# Mutating a minibinder against a DUF6998 domain-containing protein

How does a small protein grip a surface made largely of charged and polar side chains? This site on a DUF6998 domain-containing protein from Gammaproteobacteria is rich in arginine, asparagine and serine, with few hydrophobic residues. Water already serves such groups well, so a binder must replace the hydrogen bonds it displaces.

Target sequence: MELSDLTEKELLQLQASATNELLKRGVVRTQNNPLGDYTEWLVANAFELELQSNSKAGYDGVDRRGVRYQIKGRRVTPKNNSRQLSAIRKYEEKDFDVLVAVIYDENFNVIEAVQFPHEVVADYATYRSHVNAHILTLKGPILNDPRVISIVSQLKS

Starting minibinder, 67 residues: DEERKKFFQELKEQLKDLPEEVNKALDDLEENGADNQEIEDFIIPVAGKYGVKIDFSESMIEFLESQ

A model of the two together, with the target as the first chain:
């Protein structure tokens, strides 16, 4: 079916139906953070994580060994090709042990995915006082750090 | 929903003295159903550009970071 054959109303109906199906499957939990929810679902399935529902915990999932994971996803498009991850708040409280970052292309294909220990964030992120958070962009020297491990193969199967 | 409306109310109050184009962009983000990535892509550079320190309440952080 070609999208160009659909009316504007049919396109809105398709969008709503797809969103409702993702909610029904438990892949996303709200409409406000669908990419983040999808990324948590994807990584949790691949790493057998138990997802944390309490946002105040400071991590998104935990494995059987008790390792706490912060999970961030970013979709890049021709209009906005930034690899800046969502803000890291309360970094000094060390509420997670490992950060997982997944970069998608426009079609939600994984084009880069890494994991790294909490301490790596401080070496590459910048504290931004105006938003009271550490801001990390997954680009450049961080990708060559030996503590940053590619996990693309684990997410594609 | 109600959490989204509260988030934008608090954000707009803190940015109300900025140029009209910023306030219009905030209205557009709310009305167009912008997701949290789009919201943060707007907030972080705007705060820096205009030198505004945004005070994120607990509810604002919860909205940005979870469901």

All structures and binding effects here are computed rather than measured. Each mutant is built on the current lead, the best design so far. Mutations are always in the binder, and target residues are labelled as such.

## K53->V

K53, on the binder's strand, only grazes target S129 and H130. Following K53->V, the complex is predicted to be far less stable. No reliable binding pose emerges, and lysine's faint contacts do not explain so large a loss.

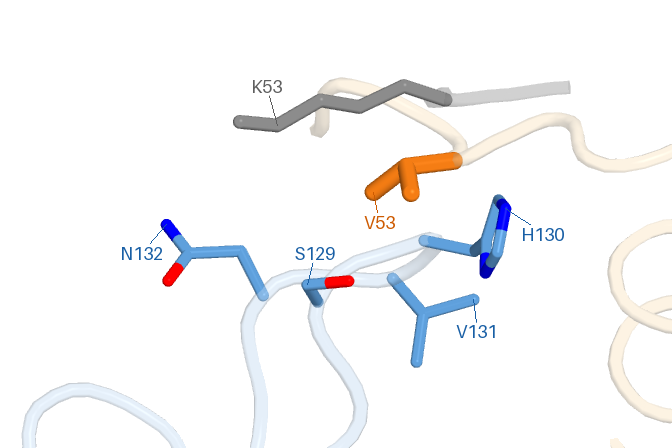
K53->V laid onto the earlier design's pose, with the old side chain gray, the new one orange, and target S129, H130 and V131 blue. The close-ups each come from a single predicted structure, whose polar contacts are dashed; only those that persist from model to model count as bonds in the text.

## I39->V + F56->P

I39 in helix 3 has no lasting target contact, while loop residue F56 rests against target R89 and V131. This mutant shows much poorer predicted binding and cannot be placed with confidence. Proline removes the aromatic ring and restricts the backbone, a plausible cause, though neither mutation is tested alone.

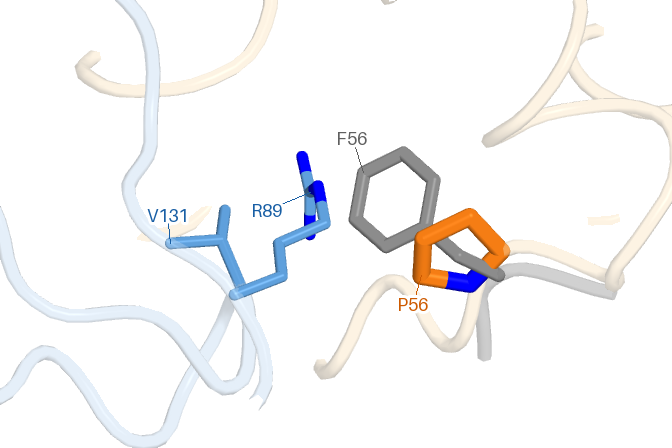
F56->P beside target R89 and V131.

## N36->H + Q67->D

N36 in helix 3 shares a backbone hydrogen bond with target N32, and terminal Q67 touches target R29 and hydrogen-bonds to T30. The predicted effect on binding is neutral, so the starting design stays. H36 keeps the backbone bond, and D67 forms a salt bridge with target R29, perhaps offsetting glutamine's lost contacts.

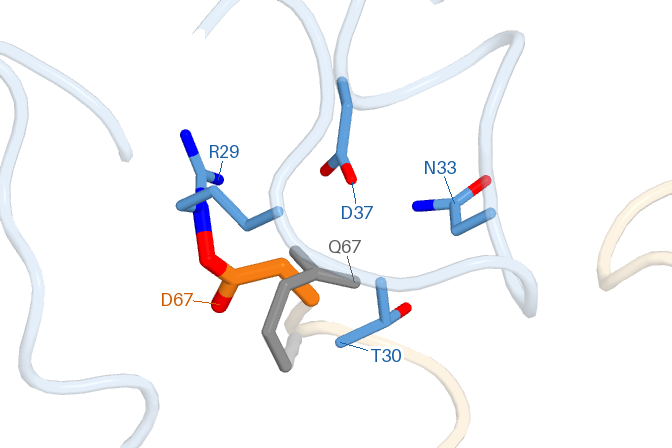
Q67->D near target R29, T30, N33 and D37.

## Q67->K

Here Q67, lying against target R29 and T30, changes alone. Binding is expected to increase, and this mutant becomes the current lead. K67 forms salt bridges with target E40 and D60 and leans on target S55, while binder S66 gains contact with target N33. Reaching the acidic pair probably outweighs the nearby positive charge of target R29.

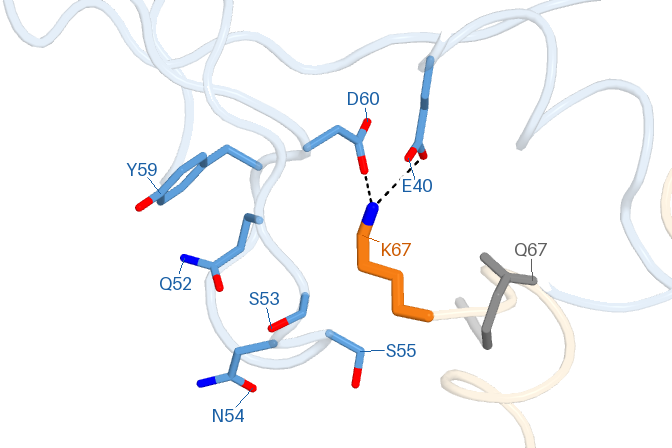
Q67->K among target E40, S55 and D60.

## A47->L

A47 in helix 3 just brushes target H130 and V131. Following A47->L, the modelled complex is far less stable. Leucine presses against target H130, but binder I44 loses target V131 and binder F56 loses target R89. The added bulk may disturb neighboring packing in this sequence background.

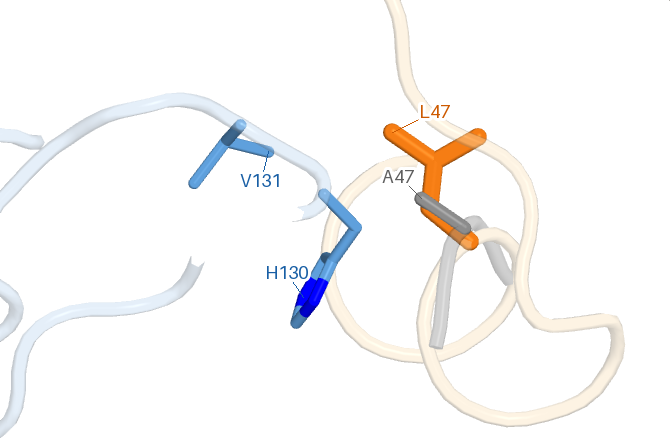
A47->L beside target H130 and V131.

## G33->Y + E40->D

Loop residue G33 has no steady target partner. Binder E40, in helix 3, touches target S86, hydrogen-bonds to the target A87 backbone and pairs with target R89. The mutant shows poorer predicted binding. D40 keeps both polar links, but the pose shifts and binder R4 and N36 lose their hydrogen bonds to target N32, which Y33 scarcely reaches. Either the shorter acid or the loss of glycine's flexibility could be responsible.

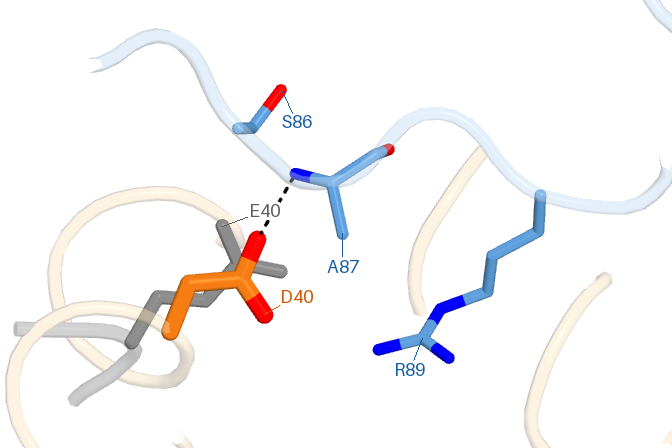
Binder E40->D with target S86, A87 and R89.

## I61->Q

I61 in helix 4 lies against target R89. The computed effect of I61->Q on binding is neutral, leaving the current lead in place. Glutamine makes the same contact, suggesting that a hydrophobic side chain is not required.

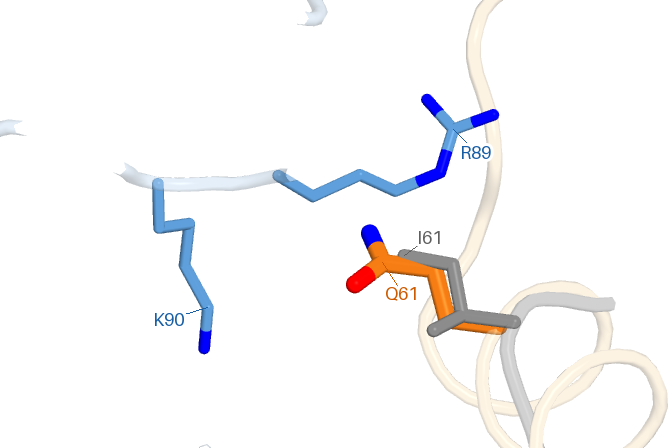
I61->Q near target R89 and K90.

## P45->D + F63->D

P45 in helix 3 makes no persistent target contact, and F63 in helix 4 rests on target N32. With both replaced, binding is expected to increase, and the pair is carried forward.

Neither aspartate engages the target appreciably. Instead, binder R4 packs against target N32, I44 trades target V131 for I135, and the L64 backbone bonds to target N33, although F56 and S66 lose some packing. Removing a helical proline or adding negative charge near a basic site may help, but the contributions cannot be separated.

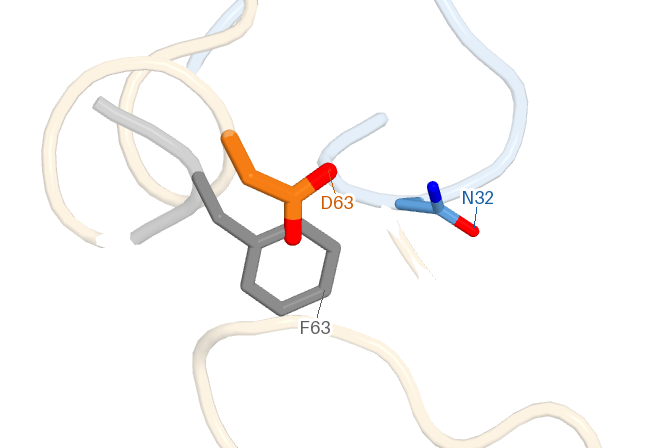
F63->D beside target N32.

## R4->K + L64->M

R4 in helix 1 contacts target N32, and L64 in helix 4 bonds through its backbone to target N33. Following these mutations, the complex is predicted to be much less stable. Both new residues merely skim the target, and binder E65 and S66 lose their backbone bonds to target R29. Even conservative changes can apparently unseat the binder's tail.

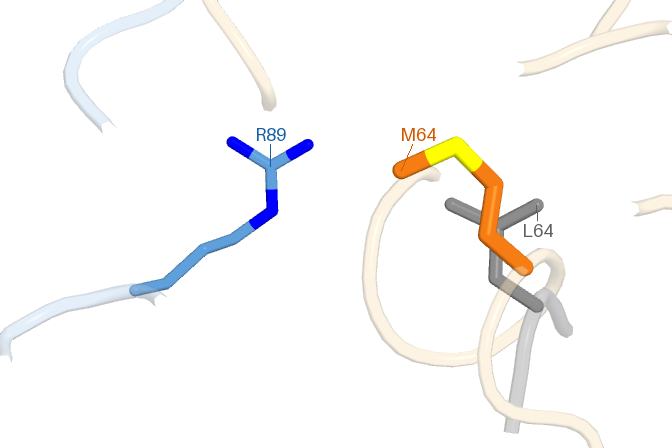
L64->M near target R89.

## I39->V + A47->L

I39 still lacks a steady target contact, and A47 lightly touches target H130 and V131. This mutant shows better predicted binding and becomes the current lead.

V39 stays off the interface and L47 only grazes target H130, yet the binder's I43 and I44 backbones now bond to that histidine, and I44 also meets target Q84. Helix 3 may have settled differently. Both mutations appeared earlier in losing mutants, so context matters: V39, the two new aspartates, or all three may let the leucine fit.

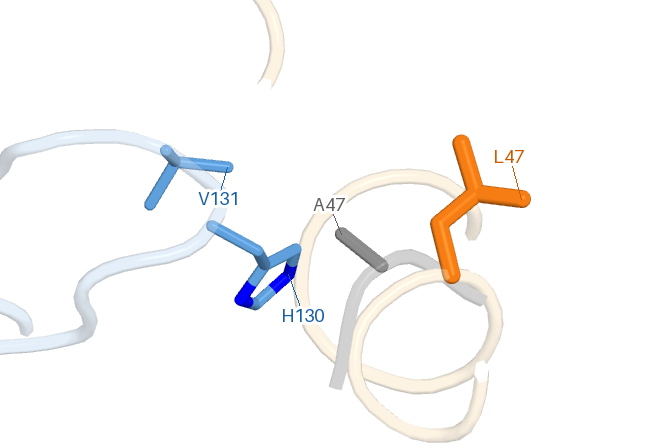
A47->L with target H130 and V131.

## E40->T + I61->P

Binder E40 touches target S86 and bonds to the target A87 backbone, while I61 contacts target R89. The predicted effect on binding is strongly detrimental, with no dependable pose. Threonine may be too short to replace glutamate, and proline may disrupt helix 4.

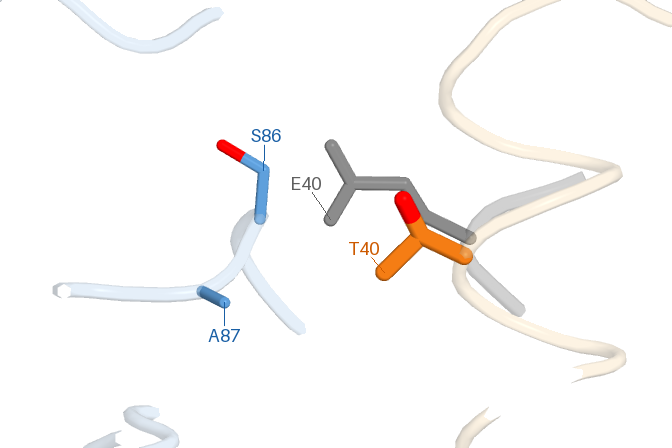
Binder E40->T laid onto the earlier design's pose, beside target S86 and A87.

## N36->H + F56->Y

N36 bonds to the target N32 backbone and touches target N33, while F56 sits on target V131. Binding is expected to fall far below that of the current lead. Y56 gains hydrogen bonds to target R89, but the pose shifts, H36 gives up its backbone bond and meets target L35, and binder R4, D45 and E58 lose contacts. The local gain probably costs too much elsewhere.

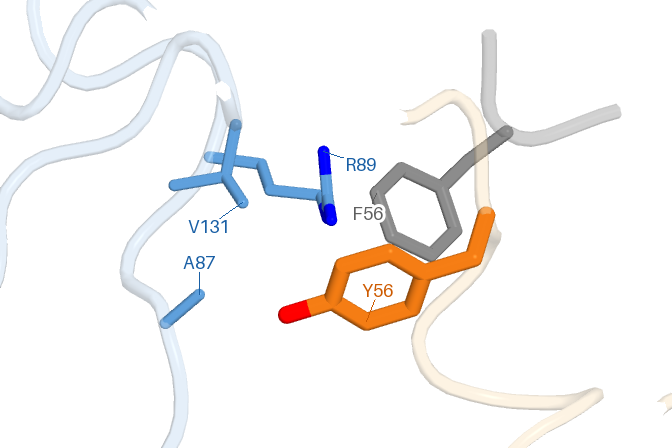
F56->Y among target A87, R89 and V131.

## K67->S

K67 now pairs with target D60, bonds to the target Q52 backbone and lies along target S53 and S55. Following K67->S, the modelled complex is far less stable. Serine hydrogen-bonds to target E40, but binder E65 and S66 lose their backbone bonds to target R29. Lysine's reach and charge seem to anchor the whole tail.

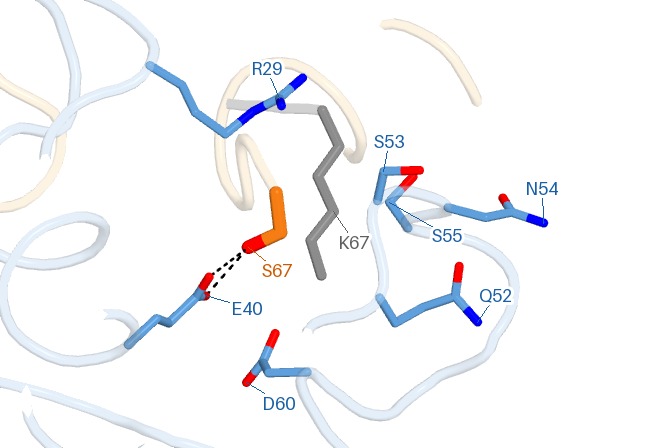
K67->S with target R29, E40, Q52, S55 and D60.

## R4->I + V52->K

R4 rests against target N32, and strand residue V52 hardly reaches target H130. The mutant shows much poorer predicted binding. Both replacements keep similar contacts, which leaves the loss unexplained locally. The tail may be involved, since E65 and S66 lose contacts with target R29 and K67 approaches that like charge.

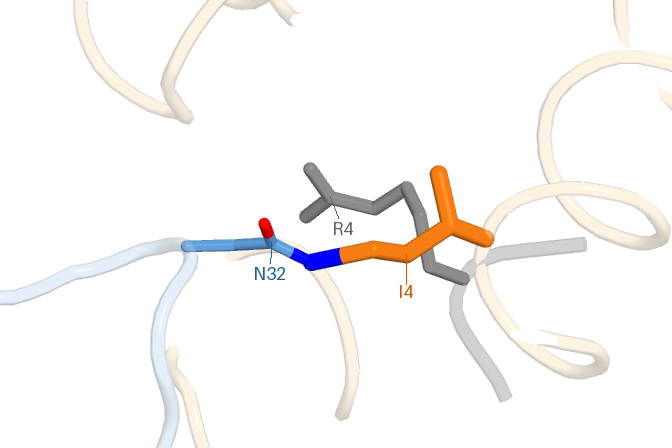
R4->I beside target N32.

## Q37->R + E65->D

Q37 in helix 3 touches target R74 and bonds to the target R75 backbone. E65 in helix 4 pairs with target R89 and bonds through its backbone to target R29. The computed effect on binding is severely detrimental. R37 reaches target Q84 and S86 but sits near the positive R74, while D65 keeps its salt bridge and loses the backbone bond. Repulsion and a loosened tail could both contribute.

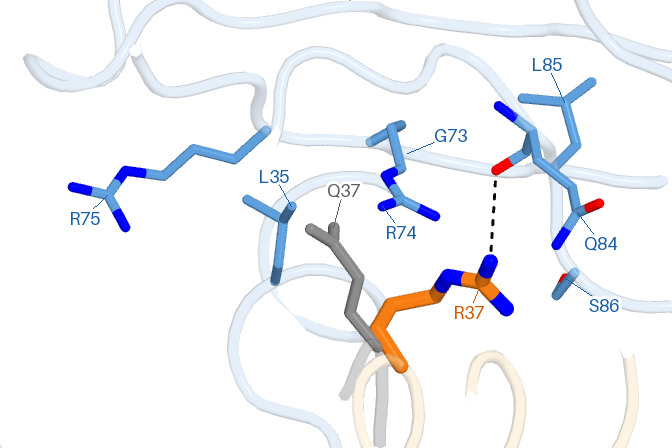
Q37->R among target R74, R75, Q84 and S86.

## I54->P

Strand residue I54 shares a backbone hydrogen bond with target H130. With proline here, binding is expected to decrease sharply. That bond disappears, along with binder F56's contact with target V131. Proline lacks an amide hydrogen and fits strands poorly, which likely breaks the pairing.

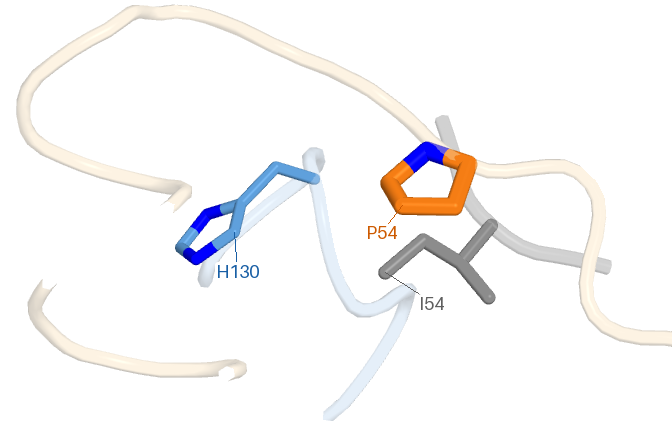
I54->P beside target H130.

## What this target wants from a binder

The best design carries I39->V + P45->D + A47->L + F63->D + Q67->K. It is predicted to bind far better than the start, with a confidently modelled interface.

Final sequence: DEERKKFFQELKEQLKDLPEEVNKALDDLEENGADNQEVEDFIIDVLGKYGVKIDFSESMIEDLESK

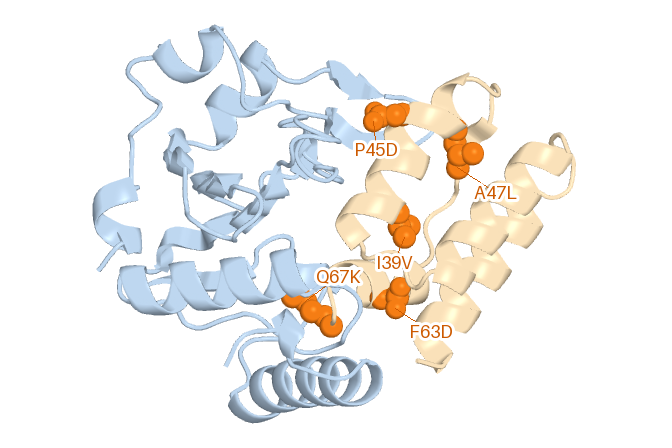
The final complex, with the target pale blue, the binder pale orange and side chains that differ from the start as orange spheres.

The predictions favor acidic and neutral polar groups facing the target's basic residues: binder Q37 and D41 at target R74, E58 at target K56, and E65 at target R89. They also favor keeping glutamate at binder position 40, against the target A87 backbone. Position 67 does best with a long, positive side chain that reaches target D60, the only gain traced to a single mutation.

Hydrophobic packing comes from binder I44 on target I135 and F56 on target V131, while position 61 tolerates glutamine. Backbone hydrogen bonds carry much of the rest: binder N36 to target N32, E65 and S66 to target R29, and I43, I44, G48 and I54 to target H130. V39, D45, L47 and D63 are best treated as a set that may support this arrangement.

The predictions disfavor proline at interface positions, valine at 53, serine at 67, changes that pull the tail from target R29 and, less certainly, positive charge beside target R74.